Q: The target is a bacterial carrier domain-containing protein, with this sequence: METVIEQLKTIIADQLDANIERAEITREIPLLEDGLGLDSIMLVELISLVEETFHFQFDEDELDMAIFTNLDTLAAFVTAKQPLQTA

The starting minibinder is: SEYLRALRENRGELRREVERLETEEEFFEVLARFVERRGPPRTAEEMEAFLRFGYALFRVFLAALRRRQ

Predicted structure:
Amino acid sequence: METVIEQLKTIIADQLDANIERAEITREIPLLEDGLGLDSIMLVELISLVEETFHFQFDEDELDMAIFTNLDTLAAFVTAKQPLQTA
Amino acid sequence: SEYLRALRENRGELRREVERLETEEEFFEVLARFVERRGPPRTAEEMEAFLRFGYALFRVFLAALRRRQ
Repeated sequence: METVIEQLKTIIADQLDANIERAEITREIPLLEDGLGLDSIMLVELISLVEETFHFQFDEDELDMAIFTNLDTLAAFVTAKQPLQTA
Repeated sequence: SEYLRALRENRGELRREVERLETEEEFFEVLARFVERRGPPRTAEEMEAFLRFGYALFRVFLAALRRRQ
């Protein structure tokens, strides 16, 4: 079982082509300039990859910088979007 | 601000451009050219506006792509 955190690390390290090593990615490091250095375009790309990976769509009013503070804030949002699992 | 005005003034043209694209790579190149021309968002408010702008264009791109299939 792969956690939301581990899936997000894979997206950032392997899919964004952002030159970020997986080892640099911790739960609390900021995603933007004061941390991992994701820029505005990479954030749009991250949104699309998250939607594809976790099978939901952001609503426009959900696009709030608070969600994209760090890995923990993004993972919490993603987890909340998956309230029902097949099991 | 000048950035927010640039977003508003370019939305229609960019919307039409992305409707013709065939791949996500092409879509992100359109965003990259816009940022290269206008510079990146500099504040949290500008970043949120850019994210909503780019996401709205991405949805237009996806909808147009689906119609061709």

A: All the structures and binding effects here are predictions rather than measurements, and they may be mistaken.

Q: The first mutant carries F28V, P41S and R52K. The binder's F28, in helix 2, rests on target V44 and E45, and its loop residue P41 on target S40. Its R52, in helix 3, touches target E60 and L63, hydrogen-bonding to the latter's backbone. Is the mutant expected to keep, gain or lose binding?

A: It is expected to lose a great deal. V28 retains only target E45, S41 hardly reaches target S40, and K52 lacks the hydrogen bond. Sparser packing may be responsible, but no single substitution can be blamed.

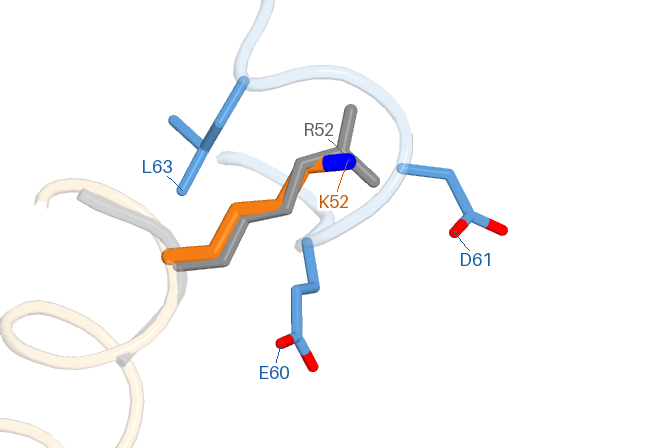
Binder R52K beside target E60, D61 and L63, with the old side chain gray, the new one orange and target residues blue. In every panel, a dashed line is a polar contact in that particular model; the text counts only contacts that most of the models share.

Q: Next come P41Y, F50I and R59H. Binder P41 touches target S40; in helix 3, F50 covers target S40, I41 and V44, while R59 grazes target Q57. Should this set enhance or reduce affinity?

A: It is predicted to reduce it sharply. No reliable bound arrangement emerges, so the new contacts and the cause are unknown.

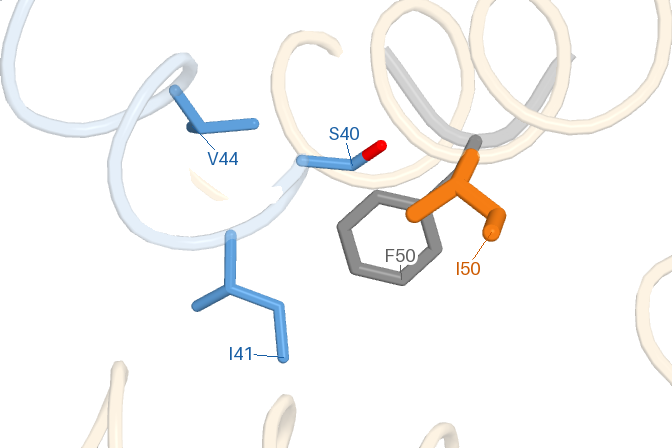
Binder F50I with target S40, I41 and V44.

Q: What is the net effect of F28M alone, which replaces the ring lying against target V44 and E45?

A: A net loss in predicted binding. M28 keeps only target E45. A flexible chain probably fills this space less well than a flat aromatic ring.

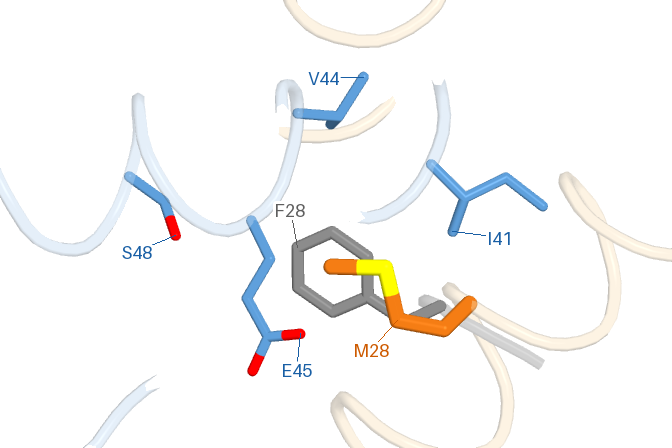
Binder F28M with target I41, V44, E45 and S48.

Q: Say what R52P does to the interaction. It removes the arginine that meets target E60 and bonds to the backbone of target L63.

A: It loosens the modelled interaction. P52 still touches both residues, and binder L51 gains target L63, but binder E48 loses its hydrogen bond to the backbone of target M65. Proline may distort this stretch of helix 3.

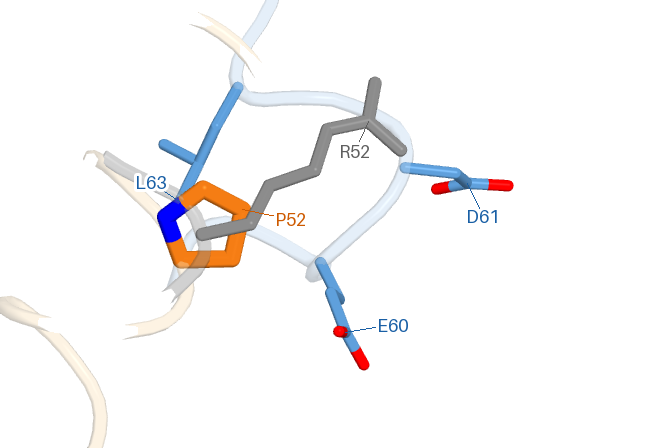
Binder R52P with target E60, D61 and L63.

Q: Consider E13A, F28Y and A44V. Binder E13, in helix 1, has no lasting target contact, F28 meets target V44 and E45, and A44, in helix 3, brushes target M65. Is the effect enhancing, neutral or detrimental?

A: Neutral, by prediction, so the start remains the best design so far. A13 stays clear, V44 settles against target M65, and Y28 touches only target E45. Methionine has that same contact and fares worse, which suggests the ring itself matters, although the new valine could be compensating.

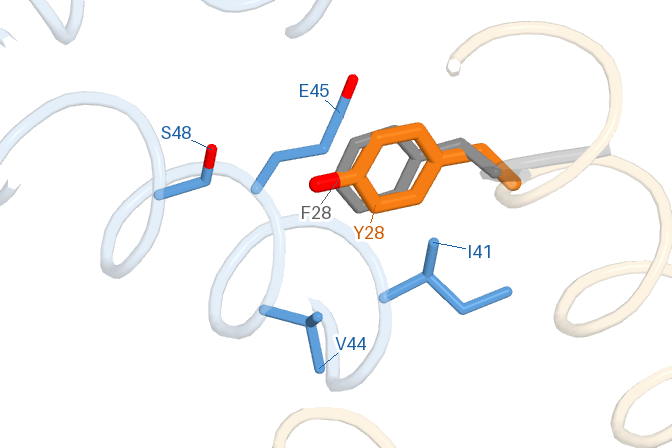
Binder F28Y with target I41, V44, E45 and S48.

Q: In helix 2, binder L31 lies against target I41 and V44, and binder V35 against that same I41. Binder R59 skims target Q57. Were the binder to carry L31F, V35L and R59Y, how would it fare?

A: Likely far worse than the best design so far, with no dependable placement on the target. Two larger side chains may crowd target I41, but there are no trustworthy contacts to confirm that.

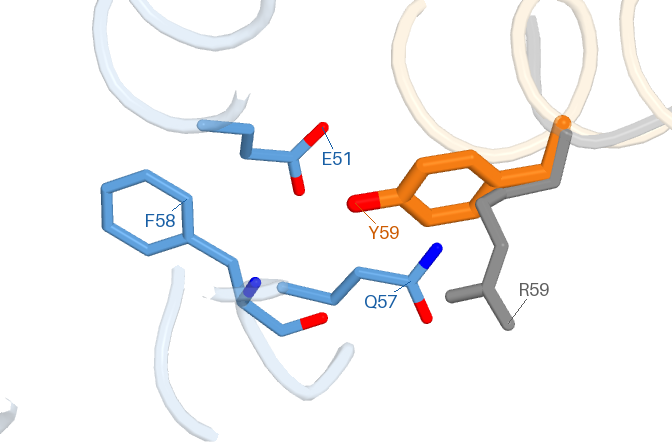
Binder R59Y, overlaid on the earlier design's pose, with target E51, Q57 and F58.

Q: N10H alters a helix 1 residue with no regular contact with the target. Would binding be kept, gained or lost?

A: It is predicted to be kept. H10 does not engage the target either, which probably explains the indifference. The substitution is not carried forward.

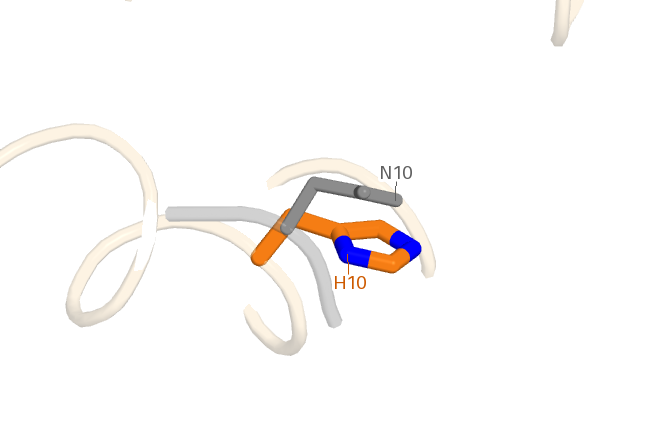
Binder N10H, with no target residue near enough to draw.

Q: L31D puts aspartate in place of the leucine on target I41 and V44. Is that expected to enhance or reduce affinity?

A: It is expected to reduce it greatly, and no convincing complex forms in the prediction. Burying a charge against these hydrophobic side chains would mean shedding its water with no partner to compensate, a likely reason for the loss.

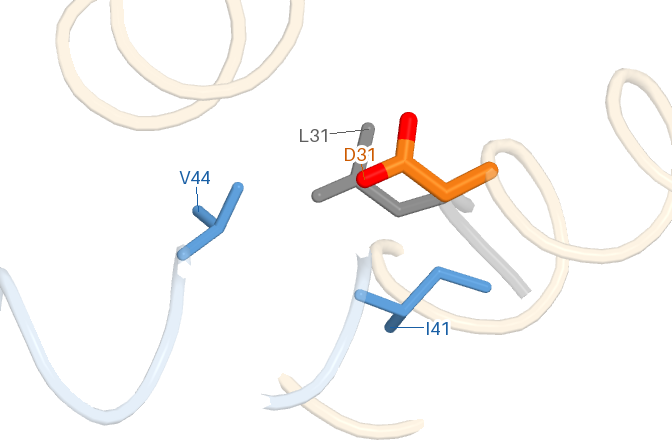
Binder L31D with target I41 and V44.

Q: Now take P41A, R52T and Y55W. Binder P41 meets target S40, and R52 meets target E60 and L63. Binder Y55, in helix 3, sits among target I47, E51, F58 and L63, hydrogen-bonding to that E51 and the F58 backbone. What is the net effect?

A: A net loss in computed binding. A41 lets go of the target, and T52 keeps only target E60. W55 touches target I47, S48, E51 and L63 without either hydrogen bond, while binder L51 gains target I47. Lost contacts or tryptophan's bulk could each contribute.

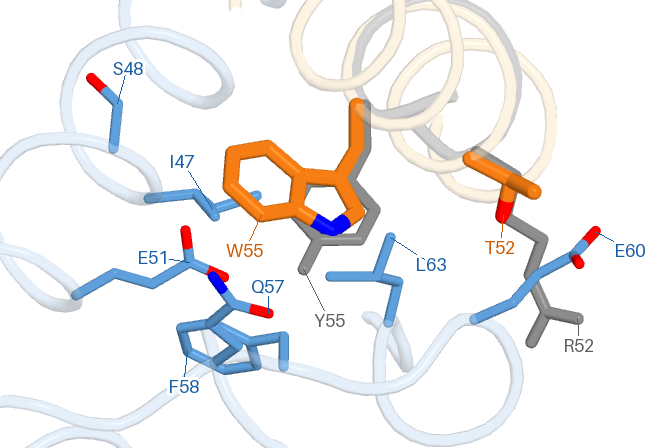
Binder Y55W and R52T with target I47, S48, E51, E60 and L63.

Q: What does V35Y, at the valine resting on target I41, do to the interaction?

A: It is predicted to loosen it. Y35 still rests on target I41, so the contacts do not explain the loss. Tyrosine may simply be too large here.

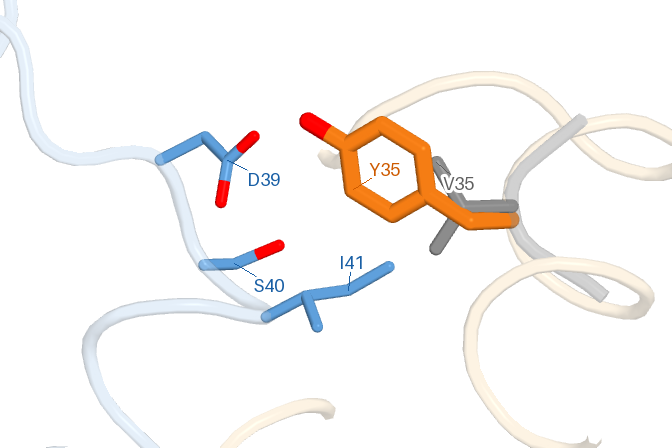
Binder V35Y with target D39, S40 and I41.

Q: How would you classify G12P, E24R and F28Y together? Binder G12, in helix 1, has no stable target contact. E24, in helix 2, lies near the similarly charged target E52, and F28 touches target V44 and E45.

A: Enhancing, by prediction. This becomes the best design so far, and all three substitutions carry forward. P12 stays off the target, R24 forms a salt bridge with target E52, and Y28 lies against target I41 and E45 while hydrogen-bonding to target S48. Turning repulsion into attraction is a plausible reason, since the earlier mutant containing F28Y is neutral, but no substitution is isolated.

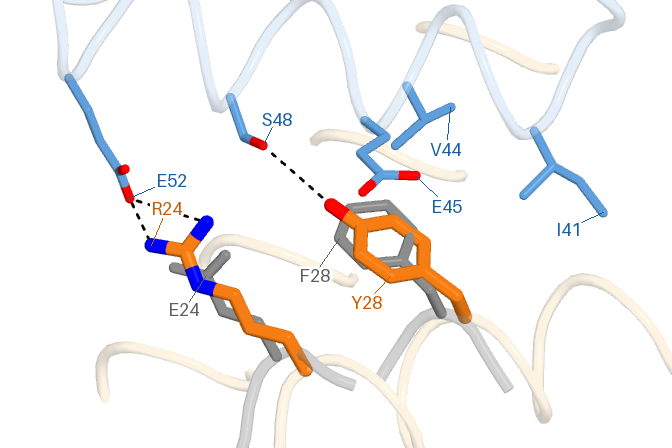
Binder F28Y and E24R with target I41, V44, E45, S48 and E52.

Q: How would that design fare with L31F, E48D and F58D? Binder L31 covers target I41 and V44. In helix 3, binder E48 touches target D64 and M65 and bonds to the latter's backbone, while binder F58 leans on target S48.

A: Likely far worse. F31 loses target V44, D48 keeps the hydrogen bond but stops packing against target M65, and D58 brings a negative charge near target E51. Binder Y28 also loses its hydrogen bond, although R52 gains target D61 and Y55 gains target E60. Repulsion and poorer hydrophobic fit may both contribute.

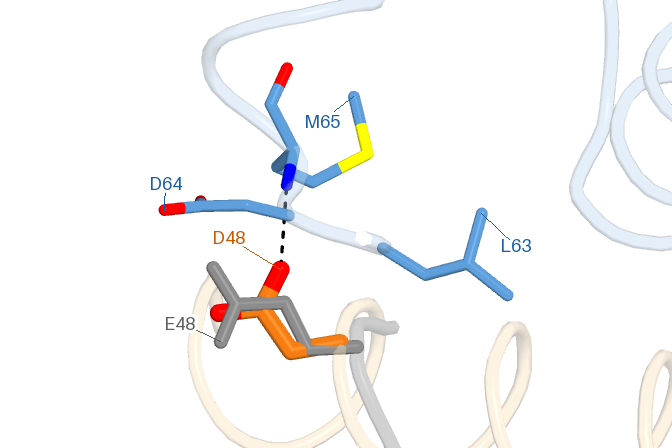
Binder E48D with target L63, D64 and M65.

Q: Y28K, P41K and Y55R replace the tyrosine bonded to target S48, the proline on target S40, and the tyrosine among target I47, E51, F58 and L63. Should this mutant keep, gain or lose binding?

A: It is predicted to lose heavily, and its position on the target is uncertain. Although the target is acidic, charged groups probably suit the hydrophobic patches under those tyrosines poorly.

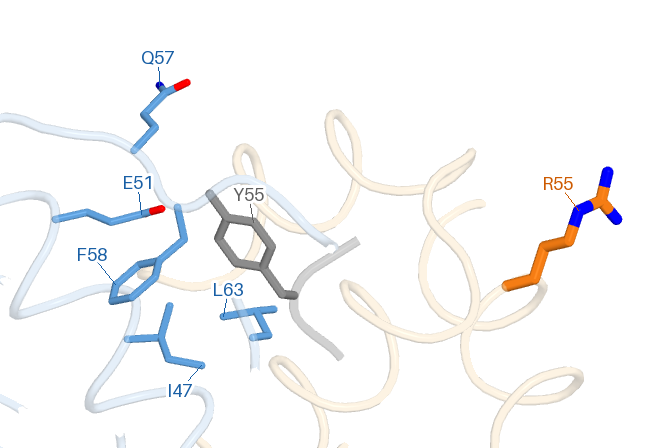
Binder Y55R, overlaid on the earlier design's pose, with target I47, E51, F58 and L63.

Q: Binder R24 pairs with target E52, R52 bonds to the backbones of target E60 and L63, and binder F58 touches target S48. Are R24I, R52K and F58Q together expected to enhance or reduce affinity?

A: Expected to do neither, and they are not retained. I24 has no lasting contact, K52 packs without the hydrogen bonds, and Q58 only grazes target V44 and S48. Binder Y28 loses its hydrogen bond, and E48 its packing against target M65. Such tolerance hints that removing the binder's E24 may matter more than making the salt bridge.

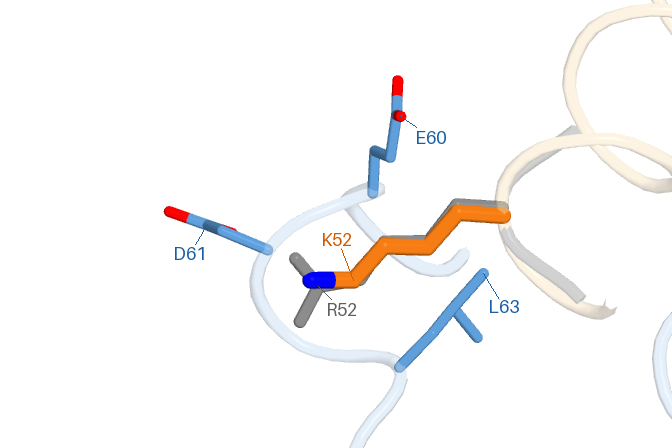
Binder R52K with target E60, D61 and L63.

Q: Binder E48 sits near the negative charge of target D64 while packing there and bonding to the backbone of target M65. What is the net effect of E48K?

A: A net loss in predicted binding. K48 merely brushes target L63, and binder R52 loses its bond to that residue's backbone. The glutamate's packing and hydrogen bond apparently outweigh any repulsion, and a lysine side chain cannot accept such a bond.

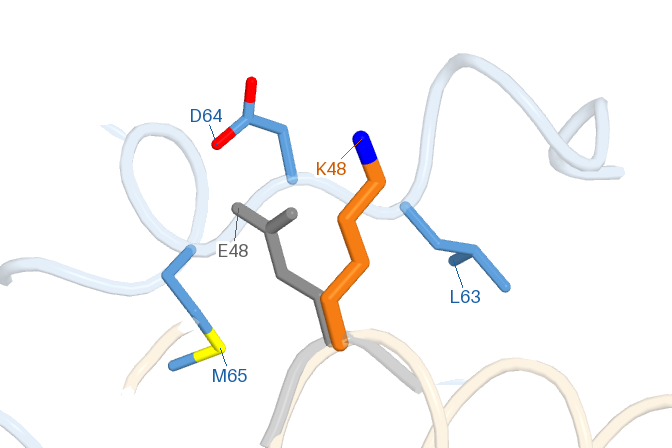
Binder E48K with target L63, D64 and M65.

Q: Say what A6T does, at a helix 1 position with no persistent target contact.

A: Nothing notable; the modelled interaction holds, presumably because T6 also stays out of the interface. The best design so far is unchanged.

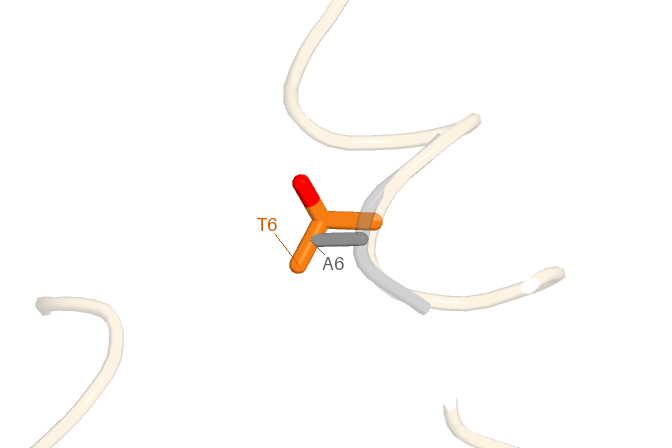
Binder A6T, with no target residue close enough to show.

Q: Binder L62, in helix 3, also lacks a regular partner on the target. Is L62R enhancing, neutral or detrimental?

A: It is predicted to be neutral and is not kept. R62 does form a salt bridge with target E51, but a pair at the rim may gain little over interacting with water.

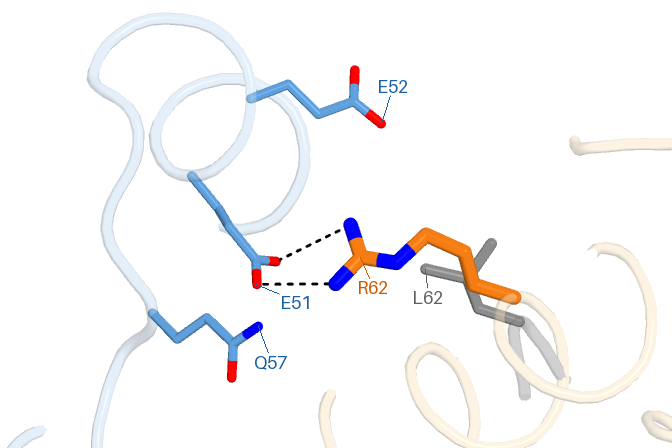
Binder L62R with target E51, E52 and Q57.

Q: Binder Y55 contacts target I47, E51, F58 and L63, with hydrogen bonds to that E51 and the F58 backbone. Were the binder to carry Y55M, how would it fare?

A: Likely far better, making it the best design so far. M55 nestles against target V44, I47, S48 and L63. Binder R59 now forms a salt bridge with target E51 and bonds to the backbone of target F58. Binder L51 gains target L63, while R52 loses its bond there. Slender, flexible methionine may fit this hydrophobic patch better than tyrosine or tryptophan, leaving room for R59 to take over the polar partners.

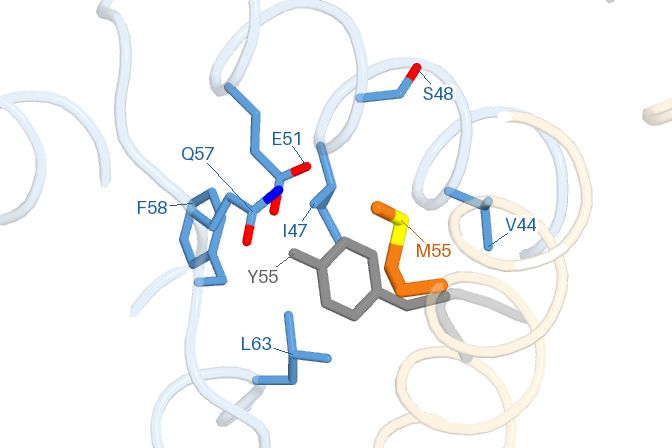
Binder Y55M with target V44, I47, S48, E51, F58 and L63.

Q: Which design is best overall?

A: The one carrying G12P, E24R, F28Y and Y55M. It is predicted to bind far better than the start, with a confidently modelled interface: SEYLRALRENRPELRREVERLETREEFYEVLARFVERRGPPRTAEEMEAFLRFGMALFRVFLAALRRRQ

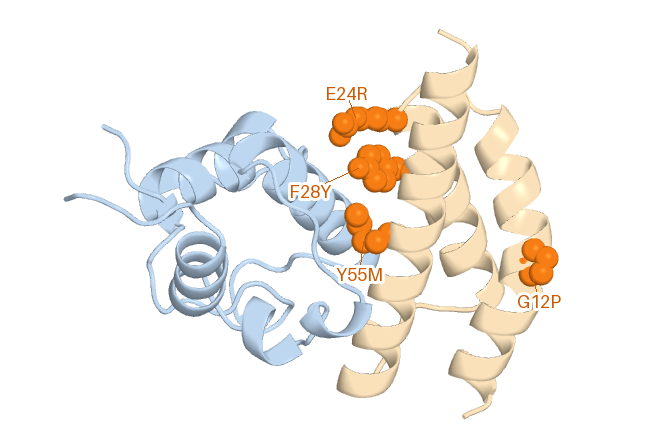
The whole final complex, with the target pale blue, the binder pale orange and side chains that differ from the start as orange spheres.

Q: What does this target want from a binder?

A: The predictions favor a hydrophobic centre supplied by helices 2 and 3. Binder L31, V35 and F50 gather around target I41 and V44, while binder L51 and M55 cover the patch around target I47 and L63. Binder P41 and M47 meet target S40. Methionine at binder position 55 is the clearest single gain, and the predictions also favor an aromatic ring at 28, leucine at 31 and a small hydrophobic side chain at 35.

Around that centre, they favor keeping binder E48 for the backbone of target M65, a non-acidic residue at 24 facing target E52, and arginine at 59 facing target E51. Binder position 52 suits arginine, with lysine tolerated in one combination. An extra rim salt bridge or a lone change in helix 1 appears to add little.

On the binder, they argue against charge at 31, bulk at 35, lysine at 48 and proline at 52. Less certainly, because those substitutions come in groups, they also disfavor positive charge at 28 or 55 and an acid at 58.